The target is crossover junction endodeoxyribonuclease RusA from Lactococcus phage r1t.

Target sequence: MKFEFEFELDKMPTTQQQKGIKKVKGKLQFYDRRGTNNYSLKAQLMKNKPKECFEKNVPLKLSVTFFYAIKQKKRWWQWKTSRPDLDNLMKNLQDYMTKLRYYSDDSQIVWLEAKKVNDEKNRIEIEITEV

Starting antibody Fv, numbered sequentially along each chain: VH: QVQLVQSGAEVKKPGSSVKVSCKASGGTFSKLDLHWVRQAPGQGLEWMGEIDVEDGTIDYNQRFKGRVTITADESTSTAYMELSSLRSEDTAVYYCARFHNDREGSYIDIWGQGTLVTVSS VL: DIVMTQTPLSLSVTPGQPASISCRSSQSLLTPHGRRRLHWYLQKPGQSPQLLIYEISNRFSGVPDRFSGSGSGTDFTLKISRVEAEDVGVYYCMQNLGDPWTFGQGTKLEIK

Computed backbone of the complex, before any changes:
């Protein structure tokens, strides 16, 4: 079984965990800004979730491409070699996919591929296949 | 059917500047991505830089470090390359060329006729 | 800079015989979609360069089918199955993945 989809985003998810500061009861507190920057990612993952989940213990291949919009057209469809880091992007994405039950357990992912690419638009392509 | 026609040959003294023009016709100038490539006599090709008229970006080969300036004038459908502080090793034929870029291919496909610039005392 | 190295730098061929030109890049030219940003140009005597082959193996419009390109890893080859008199000139490989964009040194093809 193979499932693939893509979606556009207004703003790509951040992987840098930045602690914001706010005042609560007269004291400074830190909060995690990462959650507010990833709202549209979660919405798109909920919208594109397949009706059927992969069976338990089936080995899966997960392939993901993160496309970052860039003004300079000659850079489109070429590698993005700047931050954010790809491993952090994948950790964030897989956390959401597991919570949203794209698969029963992320230990089923036995083959992981990820790419970071400059493009005309901010978008993410996702492919999940049975090995 | 884009055609690129360049200005005529020039003879310059060391330390001066040259400005080569590239007039485009047969297409939409505001959509063009124009590159400059030079060739010293009996030598190979050297990329100098580009202007993408559509996205407004300009990029230079750092070898020329501040000596090259690339511009475009949409009212005349003409791009320009200016090379300053000329040296004898800048004697070359200077080409403008069109860059084609889509998901199926990225390549330079149309070249101007070239402009010989001779730098001598 | 990505260095593009051509061999041979000069080639003399009897008409009707095959010719082969090699190009090596100092680093990968692979795009995210599995293509390689490697192109071949011919500059005939007294003329501007003209595109022959784009992205390793795609013949540009109007290019005869006796021209073919191939590649593996960072090694690329242009072949002419039967050299004709009109094929004389200098052949350049070129990459447009990394900045600055760079050409090989050129291979001069002559008819003997």
């Amino acid at each position: 079984m193979k499932f693939e989809f893509e979606f556009e985003l207004d703003k790509m998810p951040t992987t840098q965990q930045q602690k914001g500061i706010k005042k609560v009861k007269g004291k400074l507190q830190f909060y995690d800004r990462r959650g507010t920057n990833n709202y549209s990612l979660k919405a798109q993952l909920m919208k594109n979730k397949p009706k059927e989940c992969f069976e338990k213990n089936v080995p899966l291949k997960l392939s993901v491409t993160f496309f970052y919009a860039i003004k300079q057209k000659k850079r489109w469809w070429q590698w993005k070699t700047s931050r954010p880091d790809l491993d952090n992007l994948m950790k964030n994405l897989q956390d959401y996919m597991t919570k949203l039950r794209y698969y029963s357990d992320d230990s089923q992912i036995v083959w992981l591929e990820a790419k970071k690419v400059n493009d005309e638009k901010n978008r993410i392509e996702i492919e999940i296949t049975e090995v | 059917q884009v055609q690129l026609v360049q200005s005529g040959a020039e003879v310059k003294k060391p330390g001066s500047s040259v400005k080569v023009s590239c007039k485009a016709s047969g297409g939409t100038f505001s959509k063009l991505d124009l590159h400059w490539v030079r060739q010293a006599p009996g030598q190979g090709l050297e990329w100098m830089g580009e202007i993408d008229v559509e996205d407004g970006t300009i990029d230079y080969n750092q070898r020329f470090k501040g000596r090259v300036t690339i511009t475009a004038d949409e009212s005349t459908s003409t791009a320009y390359m200016e090379l300053s502080s000329l040296r004898s090793e800048d004697t070359a034929v200077y080409y403008c060329a069109r860059f084609h870029n889509d998901r199926e291919g990225s390549y330079i496909d149309i070249w101007g006729q070239g402009t010989l610039v001779t730098v001598s005392s | 800079d990505i260095v593009m190295t051509q061999t041979p730098l000069s080639l003399s061929v009897t008409p009707g015989q095959p010719a082969s030109i090699s190009c090596r890049s100092s680093q990968s030219l692979l795009t995210p979609h599995g293509r390689r940003r490697l192109h071949w140009y011919l500059q005939k005597p007294g003329q501007s360069p003209q595109l022959l082959i784009y992205e390793i193996s795609n013949r540009f419009s109007g290019v005869p089918d006796r021209f073919s390109g191939s590649g593996s890893g960072t090694d690329f080859t242009l072949k002419i199955s039967r050299v004709e008199a009109e094929d004389v000139g200098v052949y350049y490989c070129m990459q447009n993945l990394g900045d600055p964009w760079t050409f090989g040194q050129g291979t001069k093809l002559e008819i003997k």

All structures and binding effects here are computed predictions that experiments would have to confirm.

## Design 1: heavy 59, light 32

Changing heavy aspartate 59 to tryptophan and light proline 32 to leucine is far inferior to the start by the score. Heavy Asp59, in CDR-H2, forms salt bridges with target Lys74 and Arg75, while light Pro32, in CDR-L1, nestles against target Trp77, Gln78, Trp79 and Val117. The variant cannot be placed reliably, perhaps because both charge pairing and fit suffer. The start remains the current lead.

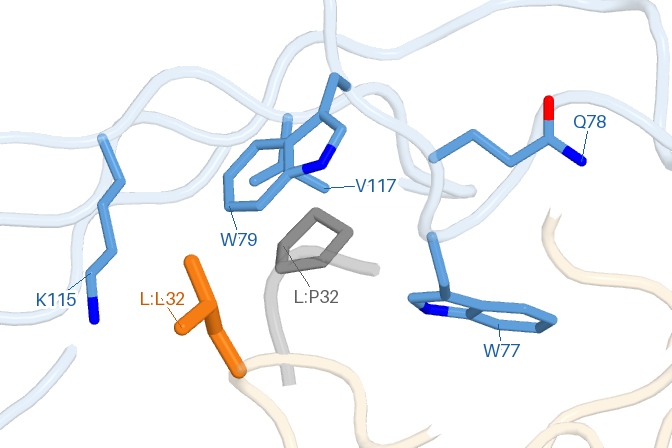
Light proline 32 (gray) to leucine (orange), with target Trp77, Gln78, Trp79, Lys115 and Val117 in blue. Here and below, any dashes link polar atoms that lie close in one sampled model; the discussion ignores those that don't recur across predictions.

## Design 2: heavy 55, light 36

With heavy aspartate 55 to tyrosine and light arginine 36 to threonine, the antibody is predicted to bind more tightly and becomes the current lead. In CDR-H2, Tyr55 gives up hydrogen bonds to target Lys71 and Lys73 but lies against both lysines and Trp76. An aromatic ring suits those long carbon chains and the indole. Light 36 makes no lasting contact either way, so the tyrosine is the likelier contributor.

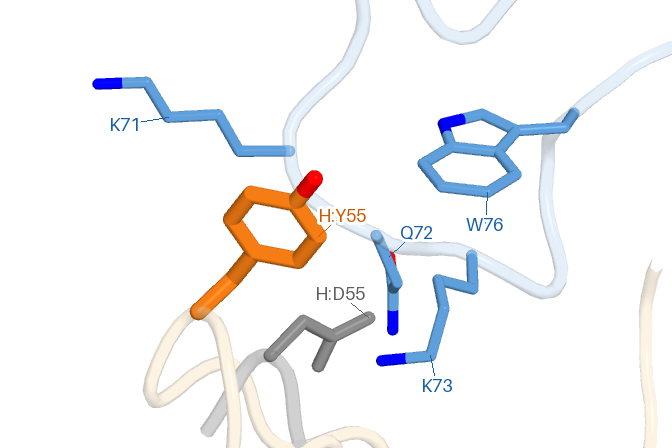
Heavy aspartate 55 to tyrosine, beside target Lys71, Gln72, Lys73 and Trp76.

## Design 3: light 37 and 99

Light arginine 37 to histidine with light aspartate 99 to methionine is far inferior by the score. In the current lead, light Arg37 hydrogen-bonds to the backbone of target Trp76, and Asp99 in CDR-L3 pairs with target Lys74 and Arg75. No dependable complex emerges, plausibly because methionine offers that basic helix no countercharge.

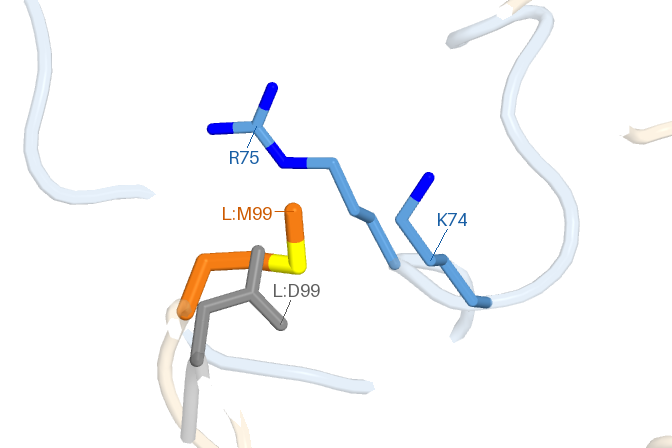
Light aspartate 99 to methionine, with target Lys74 and Arg75.

## Design 4: heavy 33 and 52

Heavy aspartate 33 to tryptophan and heavy aspartate 52 to tyrosine give a design predicted to bind far more weakly. Asp33 in CDR-H1 only grazes the target, but Asp52 in CDR-H2 holds target Lys73 by both charge and backbone. The new binding geometry is uncertain; lost charge or crowding could be responsible.

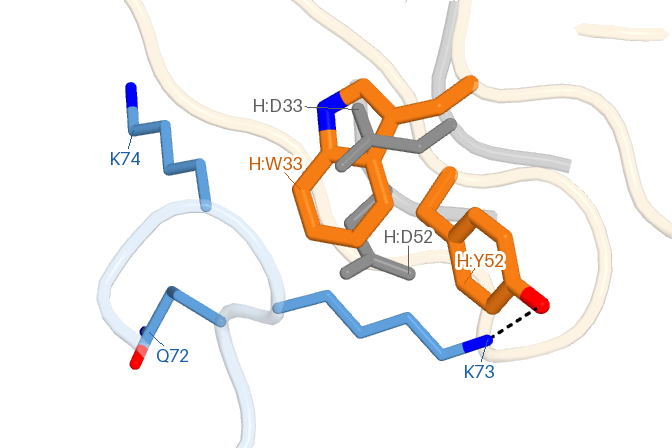
Heavy aspartate 33 to tryptophan and aspartate 52 to tyrosine, near target Gln72, Lys73 and Lys74.

## Design 5: heavy 57 and 99

Pairing heavy threonine 57 to leucine with heavy phenylalanine 99 to glutamate is far inferior by the score. Thr57 in CDR-H2 hydrogen-bonds to the backbone of target Lys71, and Phe99 in CDR-H3 rests on target Lys74. The replacements remove a hydroxyl and a ring, but the model is too uncertain to show which matters.

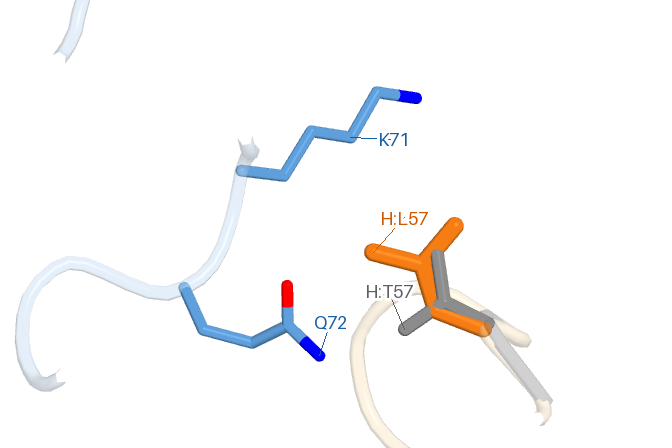
Heavy threonine 57 to leucine near target Lys71 and Gln72, with the old binder overlaid on the new pose.

## Design 6: light 33 and 97

Light histidine 33 to phenylalanine plus light leucine 97 to tryptophan is superior by the score, and both enter the current lead. In CDR-L1, His33 touches target Phe67 and Trp77, whereas Phe33 covers Thr65, Phe67 and Val117, a largely nonpolar strand surface that should suit it. In CDR-L3, Trp97 keeps the leucine's contacts with target Gln78.

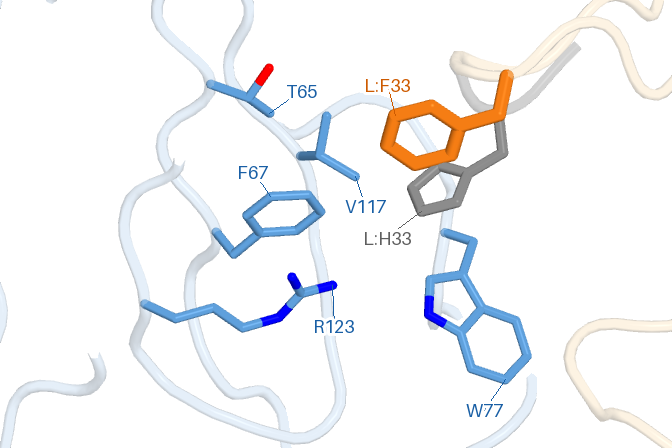
Light histidine 33 to phenylalanine, among target Thr65, Phe67, Trp77, Val117 and Arg123.

## Design 7: heavy 33 and 102

Heavy aspartate 33 to alanine and heavy aspartate 102 to threonine leave predicted binding about the same, so the current lead stays. Before and after, heavy 33 only brushes target Lys73, and heavy 102, in CDR-H3, skims target Trp77. Neither acid seems to contribute much.

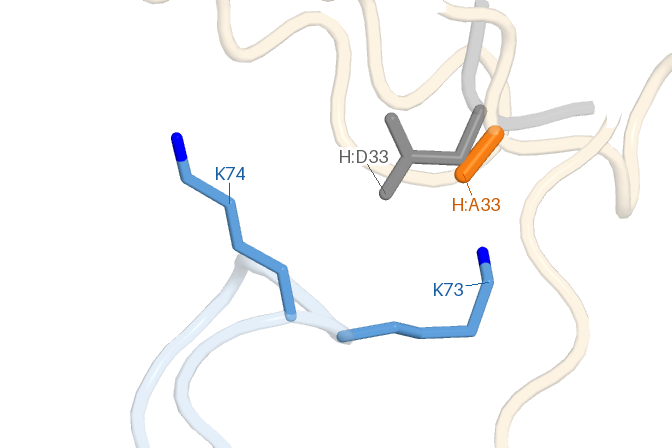
Heavy aspartate 33 to alanine, near target Lys73 and Lys74.

## Design 8: heavy 31 and 59

The score hardly moves with heavy lysine 31 to glutamine and heavy aspartate 59 to serine, and neither is kept. Heavy 31, in CDR-H1, loses a backbone hydrogen bond to target Lys73. Heavy Ser59 forfeits the salt bridges but hydrogen-bonds to target Gln72 and Lys74, so a small polar residue may suffice here.

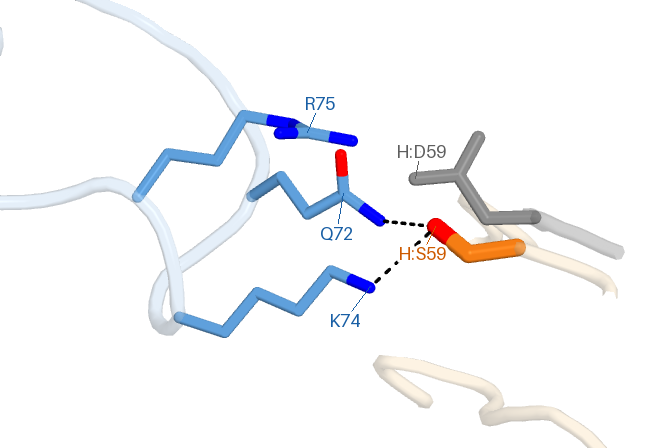
Heavy aspartate 59 to serine, with target Gln72, Lys74 and Arg75.

## Design 9: heavy 102, light 97

Combining heavy aspartate 102 to threonine with light tryptophan 97 to leucine roughly ties the current lead, which stands. Heavy 102 stays peripheral, and light Leu97 still leans on target Gln78, though without the backbone hydrogen bond. This suggests that light Phe33 supplies most of the gain in design 6.

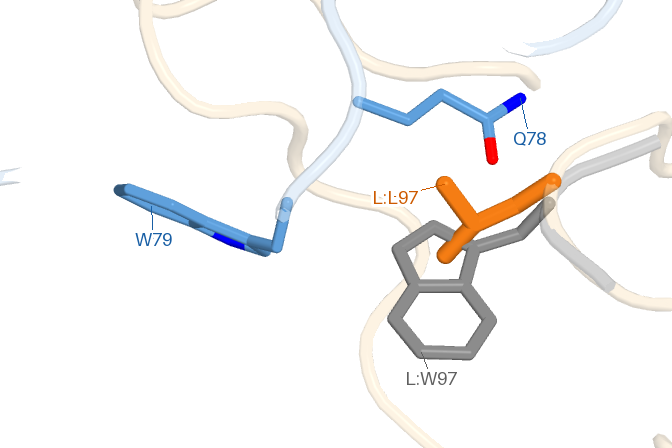
Light tryptophan 97 to leucine, beside target Gln78 and Trp79.

## Design 10: heavy 53 and 102

Predicted binding is essentially unchanged by heavy valine 53 to isoleucine and heavy aspartate 102 to threonine. Position 53 in CDR-H2 makes no consistent contact with either side chain, and heavy Thr102 again scarcely reaches target Trp77. Neither is carried forward.

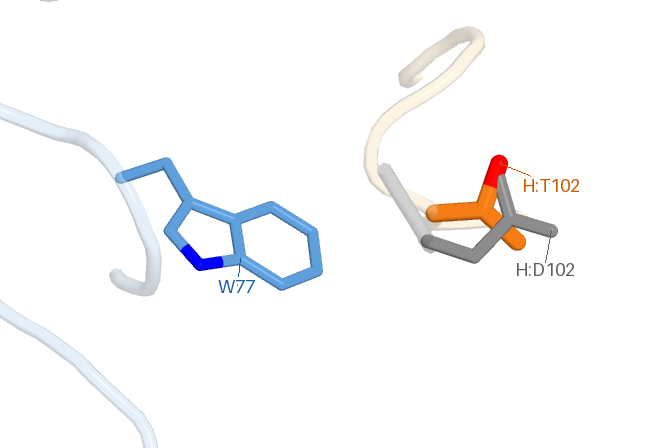
Heavy aspartate 102 to threonine, near target Trp77.

## Design 11: heavy 55, light 32

A design with heavy tyrosine 55 to tryptophan and light proline 32 to valine is predicted to bind more weakly. Heavy Trp55 keeps target Lys71 but loses Lys73 and Trp76, so the larger ring reaches fewer neighbours. Light Val32 slips off target Gln78. Either change could account for the drop.

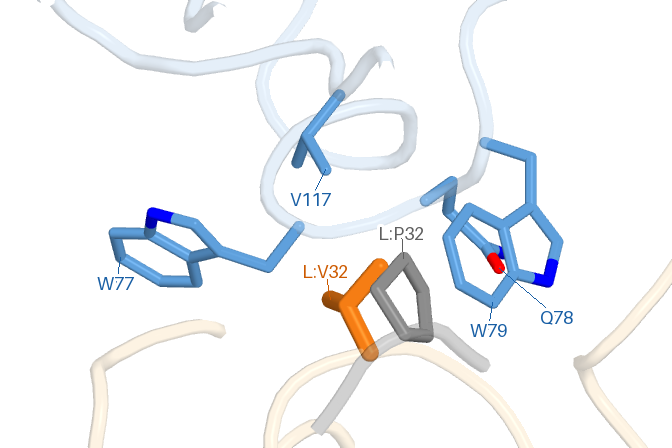
Light proline 32 to valine, with target Trp77, Gln78, Trp79 and Val117.

## Design 12: heavy 57 and 103

Heavy threonine 57 to asparagine with heavy arginine 103 to histidine is about level by the score and is not adopted. Heavy Asn57, also small and polar, preserves the bond to the backbone of target Lys71 and the contact with Gln72. In CDR-H3, His103 lies against target Trp77, as the arginine does.

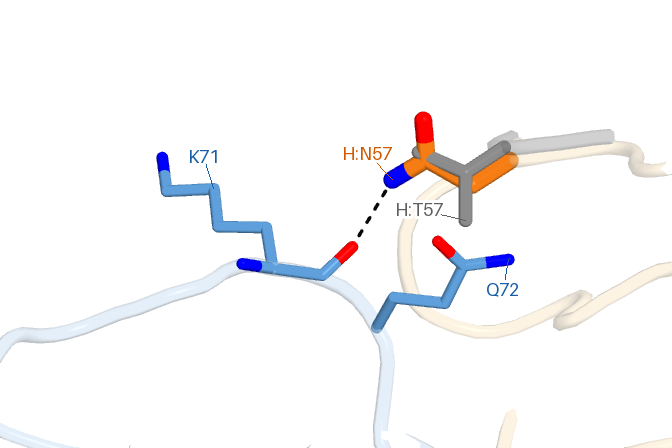
Heavy threonine 57 to asparagine, beside target Lys71 and Gln72.

## Design 13: light 37 and 101

Light arginine 37 to phenylalanine together with light tryptophan 101 to tyrosine is inferior by the score. Phe37 in CDR-L1 trades hydrogen bonds to the backbone of target Lys74 and Trp76 for contact with Gln78. In CDR-L3, Tyr101 hardly reaches target Lys74, which the broader tryptophan covers. That lost cover may be the cost.

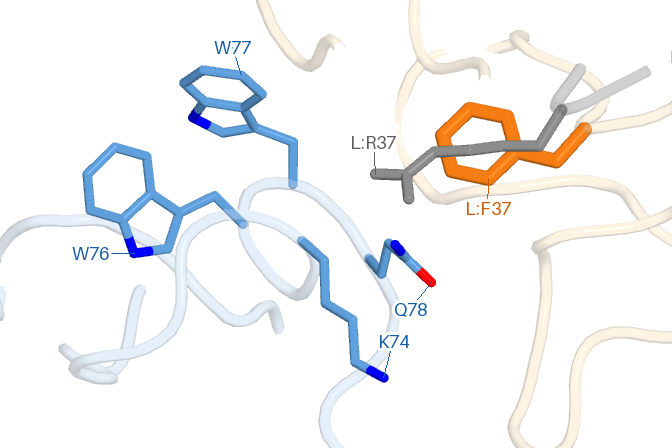
Light arginine 37 to phenylalanine, with target Lys74, Trp76, Trp77 and Gln78.

## Design 14: heavy 33, light 37

Heavy aspartate 33 to alanine and light arginine 37 to leucine yield a design predicted to bind slightly more tightly, making it the current lead. Heavy Ala33 remains marginal, while light Leu37 drops the bonds to the target backbone and just brushes target Gln78. Light Pro32 gains a backbone hydrogen bond to target Lys115, but light Trp97 loses its hold on target Gln78. The contacts do not clearly explain this small gain.

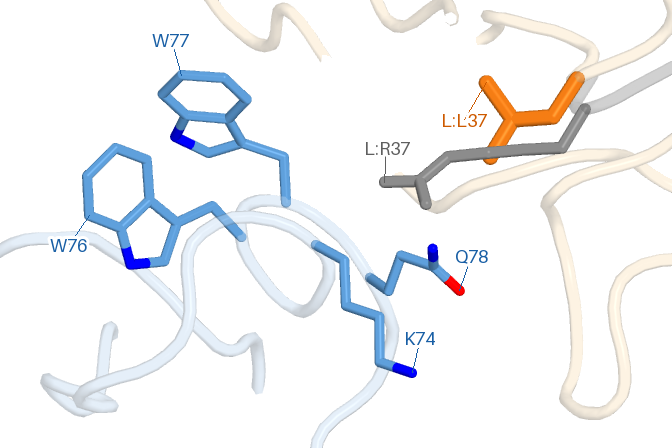
Light arginine 37 to leucine, with target Lys74, Trp76, Trp77 and Gln78.

## Design 15: heavy 55 and 57

With heavy tyrosine 55 to glutamine and heavy threonine 57 to asparagine, the antibody is predicted to bind more weakly. Heavy Gln55 meets target Lys73 instead of Lys71 and Trp76. Heavy Asn57 keeps its hydrogen bond and is tolerated in design 12, which points to the missing ring.

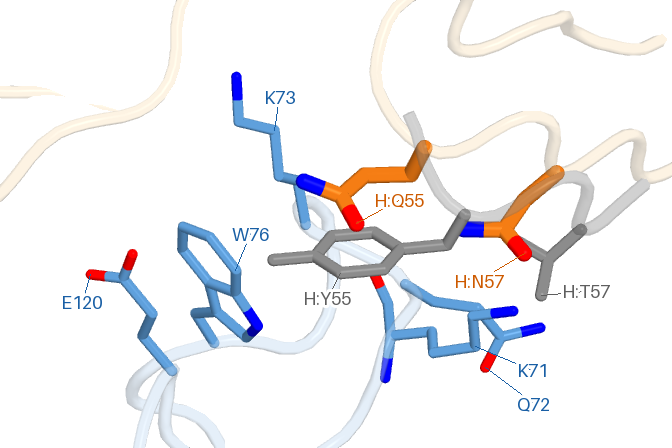
Heavy tyrosine 55 to glutamine and threonine 57 to asparagine, among target Lys71, Gln72, Lys73, Trp76 and Glu120.

## Design 16: light 97 and 101

Light tryptophan 97 to leucine plus light tryptophan 101 to phenylalanine is inferior by the score. Light Leu97 makes a backbone hydrogen bond to target Arg75, and light Phe101 still touches target Lys74, but heavy Asp59 loses its salt bridge to that arginine. Since the leucine is tolerated in design 9, the smaller ring at light 101 is the likelier cause.

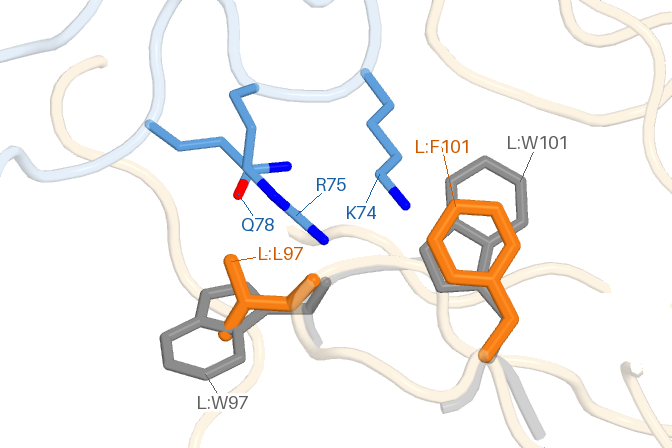
Light tryptophan 101 to phenylalanine and tryptophan 97 to leucine, near target Lys74, Arg75 and Gln78.

## Design 17: heavy 59 and 99

Predicted binding weakens with heavy aspartate 59 to serine and heavy phenylalanine 99 to glutamate. Heavy Ser59 makes the same contacts as in design 8, so suspicion falls on heavy Glu99, even though it touches target Lys74 and bonds to its backbone. With acidic partners already nearby, that lysine may benefit more from a nonpolar ring.

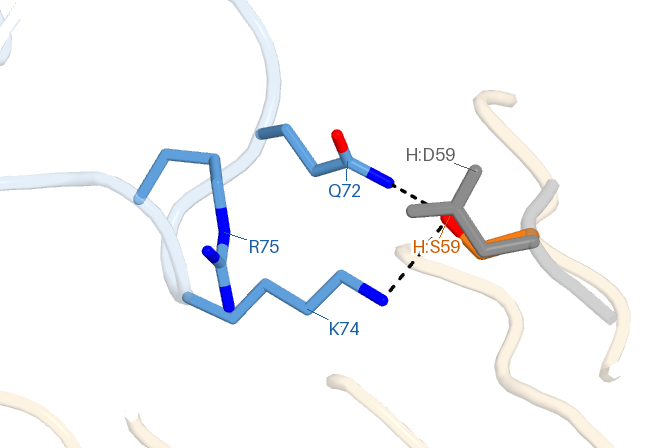
Heavy aspartate 59 to serine, beside target Gln72, Lys74 and Arg75.

## Design 18: heavy 99 and 104

Heavy phenylalanine 99 to tyrosine and heavy glutamate 104 to phenylalanine score about the same as the current lead, which is retained. Heavy Tyr99 keeps a ring against target Lys74, consistent with an aromatic preference. Position 104 in CDR-H3 makes no stable contact in either form.

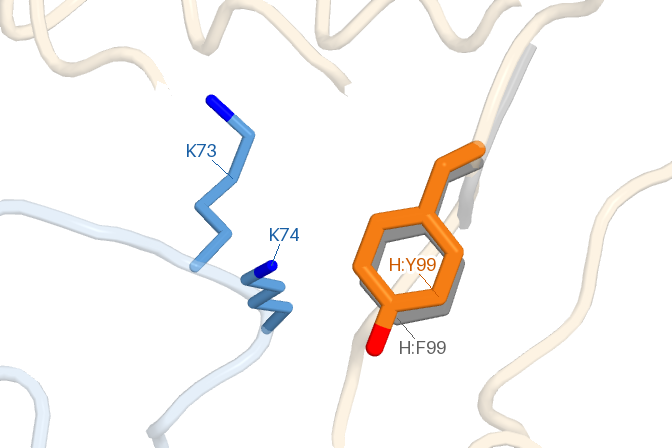
Heavy phenylalanine 99 to tyrosine, with target Lys73 and Lys74.

## Design 19: heavy 55, light 32

Changing heavy tyrosine 55 to aspartate and light proline 32 to valine is far inferior by the score. Heavy Asp55 regains its hydrogen bonds but loses target Trp76, and heavy Lys31, Glu50 and Asp52 lose hydrogen bonds of their own. Light Val32 keeps the proline's neighbours but not its backbone bond to target Lys115. Both replacements may contribute.

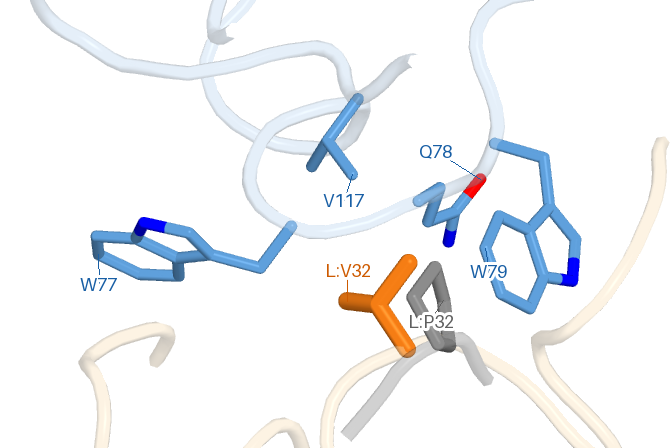
Light proline 32 to valine, beside target Trp77, Gln78, Trp79 and Val117.

## What this target wants

The best overall is design 14, predicted to bind far more tightly than the start, with a confidently modelled interface. It carries heavy Ala33 and Tyr55, and light Phe33, Thr36, Leu37 and Trp97.

Final sequence: VH: QVQLVQSGAEVKKPGSSVKVSCKASGGTFSKLALHWVRQAPGQGLEWMGEIDVEYGTIDYNQRFKGRVTITADESTSTAYMELSSLRSEDTAVYYCARFHNDREGSYIDIWGQGTLVTVSS VL: DIVMTQTPLSLSVTPGQPASISCRSSQSLLTPFGRTLLHWYLQKPGQSPQLLIYEISNRFSGVPDRFSGSGSGTDFTLKISRVEAEDVGVYYCMQNWGDPWTFGQGTKLEIK

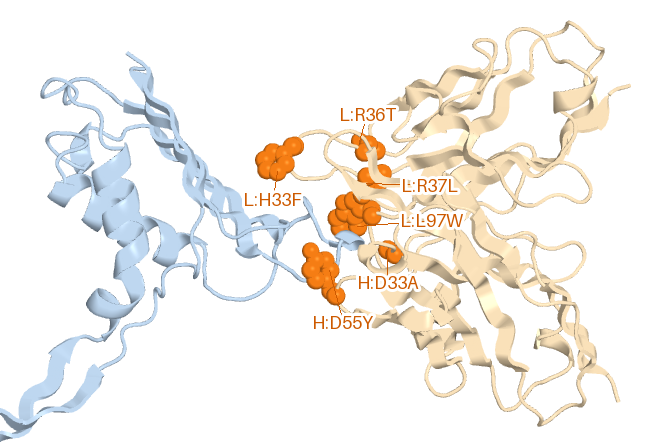
The final complex, with the target pale blue, the binder pale orange and side chains that differ from the start as orange spheres.

The predictions favor surrounding the target's basic helix with acids and rings. Heavy Asp52 and Glu54 pair with target Lys73, heavy Glu50 with Lys74, and heavy Asp59 and light Asp99 with both Lys74 and Arg75. Target Lys74 also appears to want phenylalanine or tyrosine at heavy 99 and tryptophan at light 101.

Around that helix, they favor tyrosine at heavy 55 against target Lys71 and Trp76, phenylalanine at light 33 on the strand surface, and proline at light 32 against the loop from target Trp77 to Trp79. Small polar side chains suit heavy 57 and 59, while heavy 53, 102 and 104 tolerate the replacements tried.

Because replacements come in pairs, these individual preferences are inferences. Taken together, the predictions argue against swapping the central acids for bulky uncharged residues, replacing light Pro32, shrinking light Trp101, or removing the rings at heavy 55 and 99.